# An antibody Fv against an Arm DNA-binding domain

The binder covered a surface of the Arm DNA-binding domain-containing protein from Bordetella hinzii that ran from the N-terminal tail, across several strands and their loops, to the end of a helix. Computed predictions, rather than measurements, supplied every structure and outcome described here.

Target sequence: MPIQVVPLTDARCRRAAFKLGGKNKLPDGGGLYLELKPNGSKTWRMRYVRPSTGKESTLTFGNYPAVSLAAAREKRAEAERKIAAGQDPDLKAAAPPPPPPPATTACRRTPSR

Starting antibody Fv: VH: QVQLQQPGAEVVKPGASVRLSCKASGYTFRSYFMNWVKQRPGQGLEWIGNIVLRIGRINHNEKFKSKATLTADTSSSTAYMQLSSLTSDDSAVYYCARPTLYIGSFAYWGQGTTLTVSS VL: DVQMTQSPASLSVSVGETVTITCRASENIDDLLAWYQQKQGKSPQLLVYAADSLLAGVPSRFSGSGSGTQYSLKINSLQSEDFGSYYCQHSYDRVRTFGSGTKLEIK

The predicted pose of the binder on its target:
Amino acid sequence: MPIQVVPLTDARCRRAAFKLGGKNKLPDGGGLYLELKPNGSKTWRMRYVRPSTGKESTLTFGNYPAVSLAAAREKRAEAERKIAAGQDPDLKAAAPPPPPPPATTACRRTPSR
Amino acid sequence: QVQLQQPGAEVVKPGASVRLSCKASGYTFRSYFMNWVKQRPGQGLEWIGNIVLRIGRINHNEKFKSKATLTADTSSSTAYMQLSSLTSDDSAVYYCARPTLYIGSFAYWGQGTTLTVSS
Amino acid sequence: DVQMTQSPASLSVSVGETVTITCRASENIDDLLAWYQQKQGKSPQLLVYAADSLLAGVPSRFSGSGSGTQYSLKINSLQSEDFGSYYCQHSYDRVRTFGSGTKLEIK
Repeated sequence: MPIQVVPLTDARCRRAAFKLGGKNKLPDGGGLYLELKPNGSKTWRMRYVRPSTGKESTLTFGNYPAVSLAAAREKRAEAERKIAAGQDPDLKAAAPPPPPPPATTACRRTPSR
Repeated sequence: QVQLQQPGAEVVKPGASVRLSCKASGYTFRSYFMNWVKQRPGQGLEWIGNIVLRIGRINHNEKFKSKATLTADTSSSTAYMQLSSLTSDDSAVYYCARPTLYIGSFAYWGQGTTLTVSS
Repeated sequence: DVQMTQSPASLSVSVGETVTITCRASENIDDLLAWYQQKQGKSPQLLVYAADSLLAGVPSRFSGSGSGTQYSLKINSLQSEDFGSYYCQHSYDRVRTFGSGTKLEIK
């Protein structure tokens, strides 16, 4: 089952408002969503899995409309490239890169019968 | 398309060891963790552990730390789990499962290998 | 380690009824809670992640809710294909603890 969401539009971002008891996290794809807060602010967030630990965490990219939908998508794409390369995009959580695993893929094993 | 291929069945004797495999395709193998899950007949799901493929780190459920050894071969895109000192309690279906980059829960599952430990 | 308490262990219900399955964590897991469906003889399938986010293709009659230590999966207007077993799972830390499961059977 592919993991897909219907992307946001600028009109949707502009019109969305916090609703008590309703859905207040509007996904755009790739872990990116717009969080609607009771005070009326709208904040770009990105869910991700920390590459070194497997712990789920979130990034904050700033508030709509100062950070536009297009800009948020650019930030998500940059973060995704770092995560896929094994780098934590959260600078506060970044640790020195571990030694590469034995890159020699020489850990060859005879398959079980 | 993401696929995780596992052999359907394995039969082994008590006291032996077995190495179960999970061959991945349709994605960049090293970019994702590989998880292993045990399910005894008629029972619930138990997480065994995972391997963080890019750095080789292993995280275990403490219950399985001495039972299961997790490894991988990046050249063949295959994850392995070796189970040692087999007893009848080890008879179960074993799944491999993979998260995404932004969902730490298991979005993709293998079909499972049924392991029977029988004298 | 975070422990997961899932209830009920089983339910016997009819098509068209509404069911609620609950999962309690031993400590705050910050909405990092998933729900899986497993039909007999099949691999589990992820339905909900992050407490309330449905995967694409999951029918809208499913909904997840909760926060902190208490979470629920609700199935409105149960259909015949919804029978099977359901599991919660946290992804709060480096481990991935499952709840004990709920078997949903036809009355």

Numbering runs sequentially along each chain and follows no antibody scheme. Binder residues are marked heavy or light, and all other residues belong to the target. Each trial was compared with the baseline, the best design up to that point.

## CDR-H2 and the light-chain flank

Trial 1 made heavy V52L, where the valine only grazed target P51 and S52. After this mutation, the predicted affinity was much higher. The leucine settled against P51 and the binder shifted: heavy I55 reached P51 and G86, and heavy N59 hydrogen-bonded to the T53 backbone, although contacts with T53 and K23 were lost elsewhere. The longer side chain probably covered the nonpolar proline ring better. This variant became the baseline.

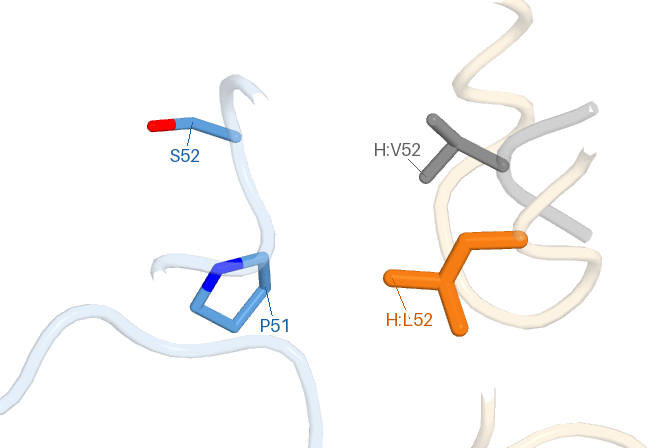
Heavy V52L beside target P51 and S52, with the old side chain gray, the new one orange and target residues blue. Throughout, dashed lines are the polar contacts of just the one model drawn; the text follows the consensus of the predictions, so the two can differ.

Trial 2 made light S53N, at a serine with no lasting target contact. The computed call was much worse. The asparagine merely brushed K23 and P27. As the binder moved, light D31 gained a salt bridge to K25, but heavy S31 and heavy L101 lost packing against A84 and E80. Those distant losses on the helix may have mattered more than the local change.

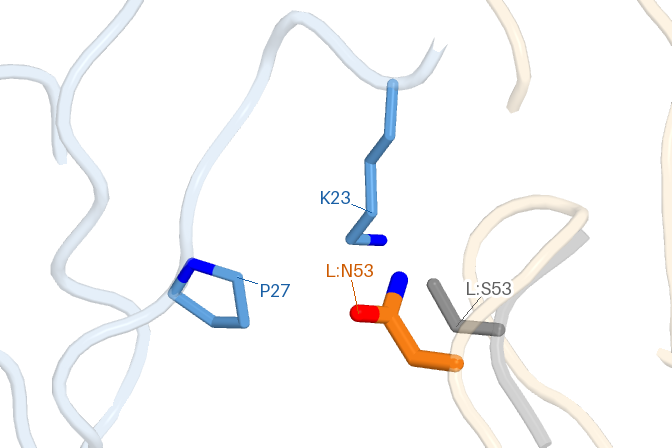
Light S53N with target K23 and P27.

Trial 3 made heavy R57L, where the arginine lay loosely along P51, S52 and T53. The models made it a downgrade to binding. The leucine rested on T53, but heavy F33 and heavy I55 both let go of P51, suggesting that the new contact came at the expense of a more useful one.

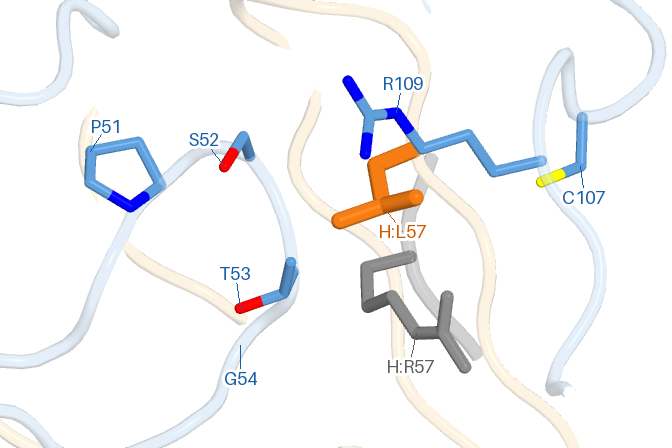
Heavy R57L near the target stretch from P51 to G54.

Trial 4 made light L32A, shortening a leucine that leaned on E56. The variant was predicted to bind worse. Alanine still touched E56, and light S91 gained a backbone hydrogen bond to it, while light R94 left K55. Possibly a methyl group offered too little surface, with no polar group to compensate.

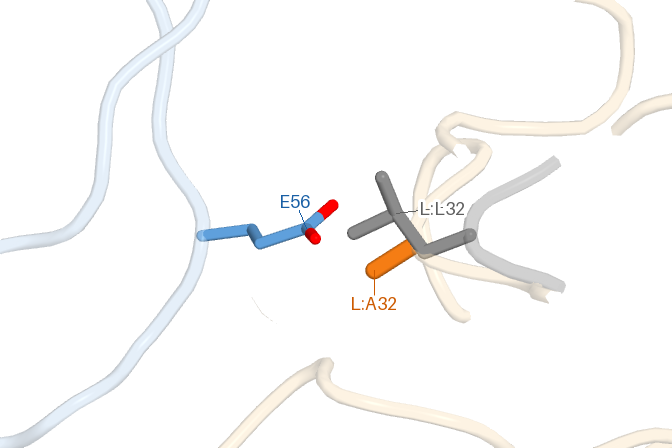
Light L32A beside target E56.

## CDR-H3 and the neighboring light loops

Trial 5 made heavy Y102I, replacing a tyrosine that lay against G30 and G31. With this mutation, the modelled hold on the target loosened sharply. The binder could no longer be placed reliably, so its contacts were unknown. Glycines leave backbone exposed, which a flat ring probably covered better than a branched side chain could.

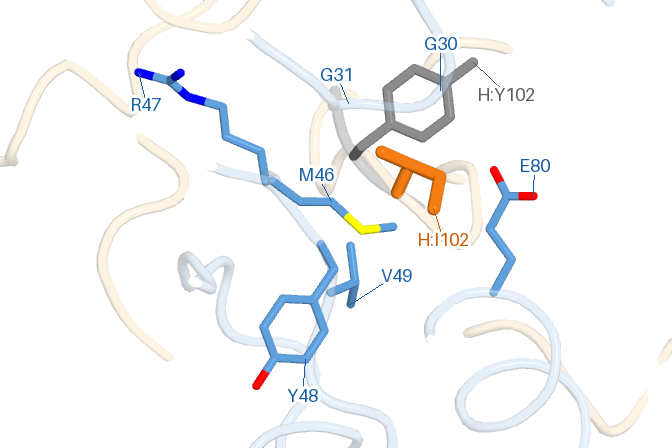
Heavy Y102I with target G30, G31 and nearby residues including R47, Y48 and V49.

Trial 6 made light L55P, at a leucine touching I3 in the target's tail. Afterward, the predicted affinity was about the same. Proline kept that contact, so a smaller nonpolar surface apparently sufficed. The baseline retained its leucine.

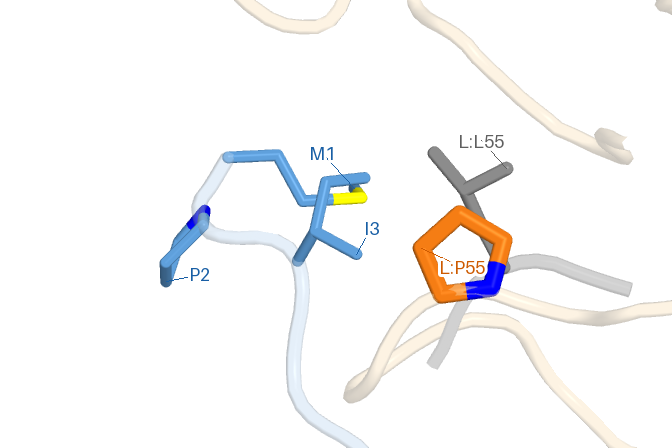
Light L55P beside target M1, P2 and I3.

Trial 7 made light D93Y, where the aspartate skimmed G54 and K55. The computed call was much worse. The tyrosine made only glancing contact with K55, and light R94 came away from that lysine. Removing a negative charge near a positive one may have hurt, but the contacts did not explain so large a drop.

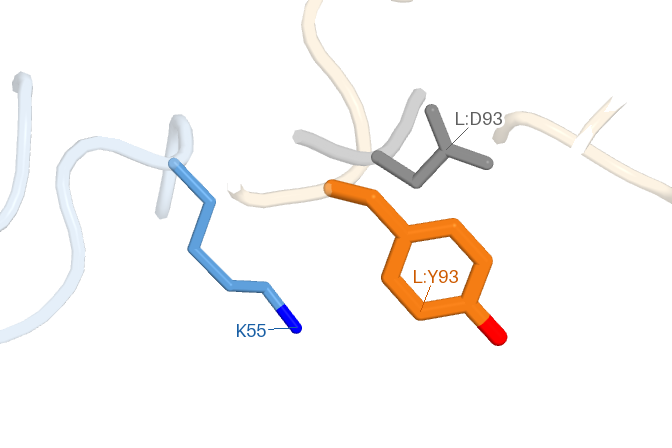
Light D93Y near target K55.

Trial 8 made light R94G, removing an arginine that rested against T53 and K55. In the predictions, this was a roughly neutral change for binding. Glycine hardly reached G54 and K55, and the binder shifted. Light D93 formed a salt bridge with K55, perhaps offsetting the loss of light S91 packing at E56 and of the light R96 hydrogen bond to G54. The mutation was not kept at this point.

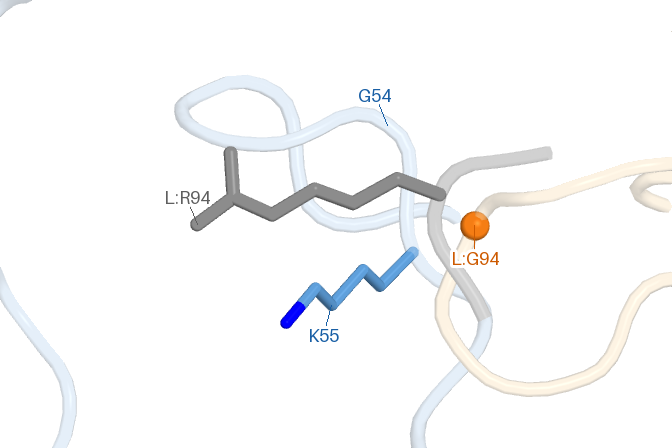
Light R94G near target G54 and K55, with the old binder laid onto the new pose.

Trial 9 made heavy L101E. The leucine nestled against E80, I83 and A84 on the helix, while its backbone hydrogen-bonded to that of V49. The variant was predicted to bind far worse, and no trustworthy arrangement of the complex emerged. A carboxylate was probably ill suited to a largely nonpolar patch bordered by another glutamate.

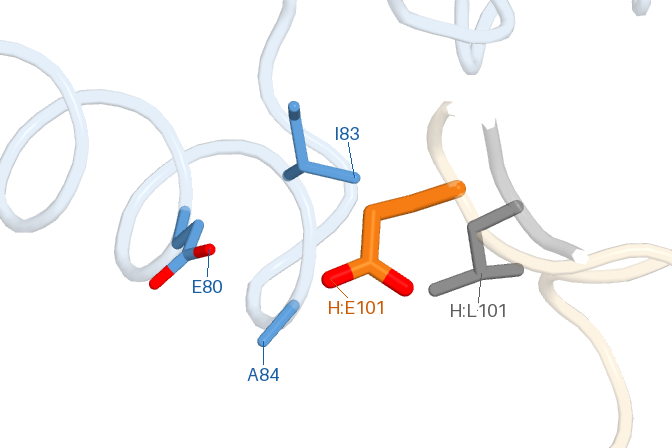
Heavy L101E with target E80, I83 and A84.

## Around target P51 and E56

Trial 10 combined heavy F33I, heavy N59G, light L32A and light L55F. Heavy F33 had covered V49, P51 and G54, and heavy N59 had bonded to the T53 backbone. Light L32 had touched E56, and light L55 had touched I3. With these mutations, the modelled hold loosened greatly. The isoleucine only brushed V49 and G54, the glycine and phenylalanine made no stable contact, and the alanine stayed on E56. In the shifted complex, heavy L52 and heavy I55 also left P51. Uncovering that proline was a plausible cause, but no single mutation could be blamed.

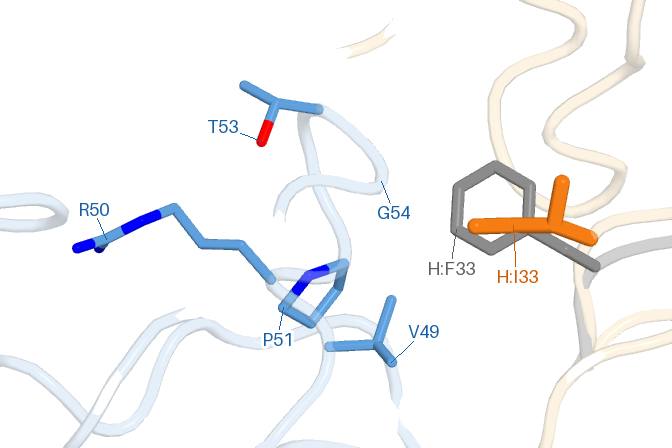
Heavy F33I beside the target stretch from V49 to G54.

Trial 11 made heavy I55S, at an isoleucine in contact with P51 and G86. After the change, the predicted affinity was lower. Serine found no consistent partner, and as the binder moved, heavy F33 lost P51 and heavy L101 lost E80. A small polar side chain was probably unable to span the two target loops.

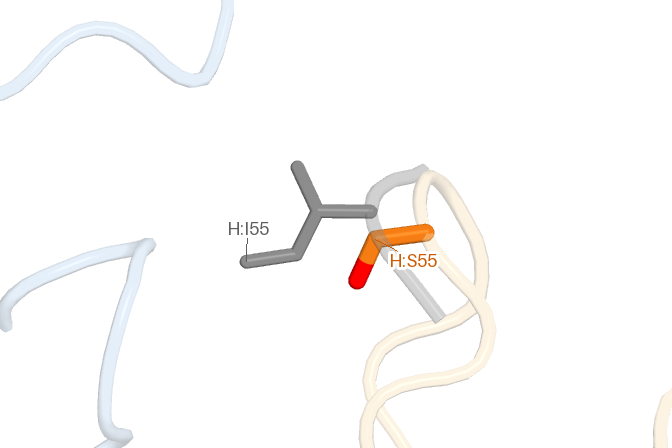
Heavy I55S, with the old binder laid onto the new pose and no target residue close enough to draw.

Trial 12 made light S91F, where the serine sat against E56 and hydrogen-bonded to it. The computed call was much worse. The binder's position became uncertain. Phenylalanine lacks the hydroxyl, and its bulk may have crowded the glutamate.

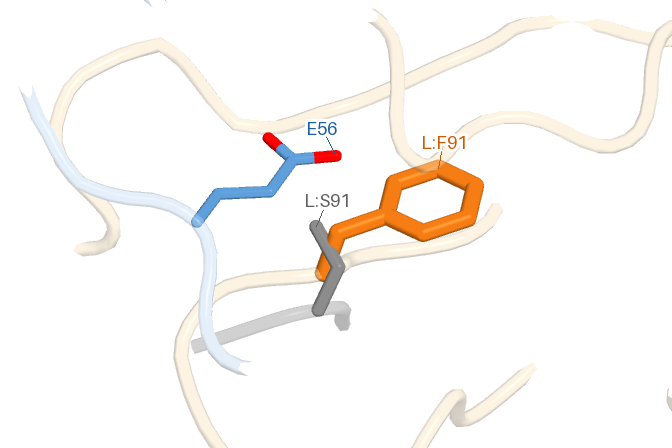
Light S91F beside target E56.

Trial 13 made heavy I103L, at an isoleucine lying against I3. The models made it a major downgrade to binding. Leucine still met I3, but the binder shifted and heavy F33 lost P51. The different branching may have altered how CDR-H3 sat, though the local contacts gave no clear explanation.

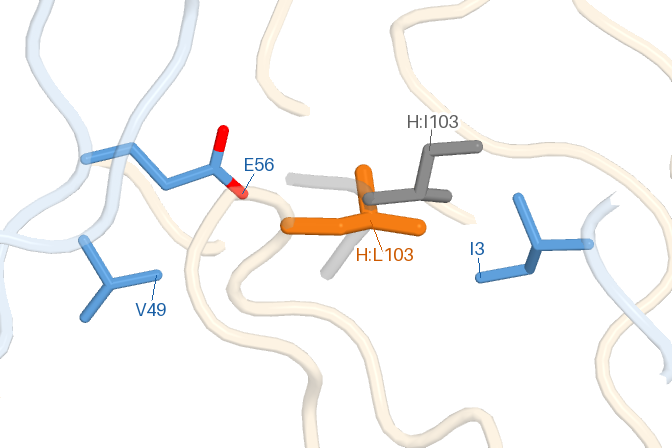
Heavy I103L with target I3, V49 and E56.

## The charged strands and the helix patch

Trial 14 combined heavy R30T, light L32S, light S53N and light R94G. Heavy R30 and light S53 had made no lasting contacts, light L32 had leaned on E56, and light R94 had lain against T53 and K55. The variant was predicted to bind better and became the baseline. Light S32 hydrogen-bonded to R47 and E56, and light N53 to K23. Heavy T30 stayed clear of the target, while light G94 skimmed T53 through K55.

The binder shifted, losing the heavy R54 hydrogen bond to A84 and gaining the salt bridge between light D31 and K25, which had also appeared in several poorer variants. A better polar match to the charged strands probably helped, but no mutation could be credited individually. Light S53N had been strongly unfavorable alone and light R94G neutral, so context evidently mattered.

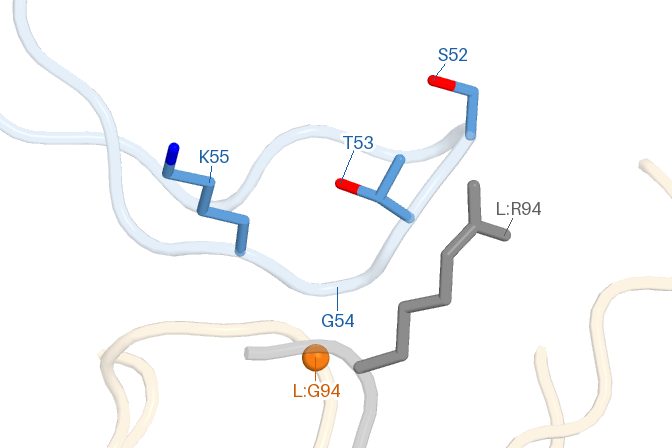
Light R94G beside the target stretch from S52 to K55.

Trial 15 combined heavy L101W, heavy Y108D, light D52Y and light Y92E. Heavy L101 had held the helix patch and the V49 backbone, and heavy Y108 had touched and hydrogen-bonded to M1. Light D52 had formed a salt bridge with K23, and light Y92 had grazed K55 and E56. With these mutations, the modelled hold loosened drastically, leaving no dependable structure. Crowding at the helix, a lost salt bridge or a new negative charge near E56 could each have contributed.

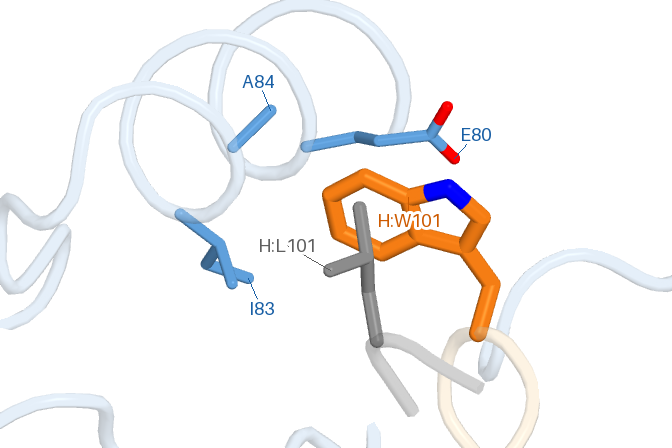
Heavy L101W with target E80, I83 and A84, the variant laid onto the earlier design's pose.

Trial 16 combined heavy L101E, light S91A, light D93N and light G94T. Heavy L101 had again held the helix and V49, light S91 had bonded to E56, and light D93 and light G94 had been in slight contact around K55. After these mutations, the predicted affinity was much lower. Light A91 made a backbone hydrogen bond with E56, light N93 brushed G54 and K55, and light T94 met T53. Heavy E101 kept the V49 backbone bond but lost the helix, and heavy S31 left A84. Given trial 9, the glutamate was the likeliest cause, although the others may have contributed.

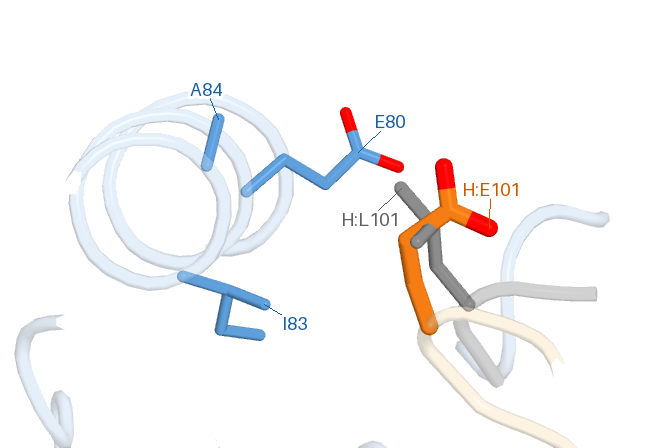
Heavy L101E near target E80, I83 and A84.

## The interface as a whole

The best design came from trial 14 and carried heavy R30T and heavy V52L with light L32S, light S53N and light R94G. Its interface was modelled with confidence, and it was predicted to bind far better than the starting design.

Final antibody Fv: VH: QVQLQQPGAEVVKPGASVRLSCKASGYTFTSYFMNWVKQRPGQGLEWIGNILLRIGRINHNEKFKSKATLTADTSSSTAYMQLSSLTSDDSAVYYCARPTLYIGSFAYWGQGTTLTVSS VL: DVQMTQSPASLSVSVGETVTITCRASENIDDSLAWYQQKQGKSPQLLVYAADNLLAGVPSRFSGSGSGTQYSLKINSLQSEDFGSYYCQHSYDGVRTFGSGTKLEIK

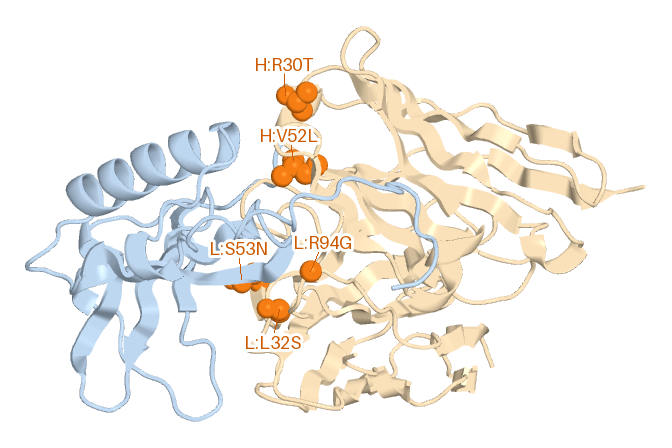
The final complex, with the target pale blue, the binder pale orange and side chains that differ from the start as orange spheres.

The predictions favored a nonpolar center, with heavy F33, heavy L52 and heavy I55 around target P51, and heavy L101 against E80, I83 and A84. They preferred the aromatic ring of heavy Y102 over G30 and G31, and isoleucine at heavy 103 beside I3. On the charged flank, the best model placed small hydrogen-bonding side chains, light S32 and light S91, at E56, with light D31, light D52 and light N53 meeting K25 and K23.

Light 55 tolerated proline and light 94 tolerated glycine. The predictions argued against negative charge at the helix patch, bulky rings at light 91 or light 93, leucine at heavy 57, and smaller side chains that left P51 exposed.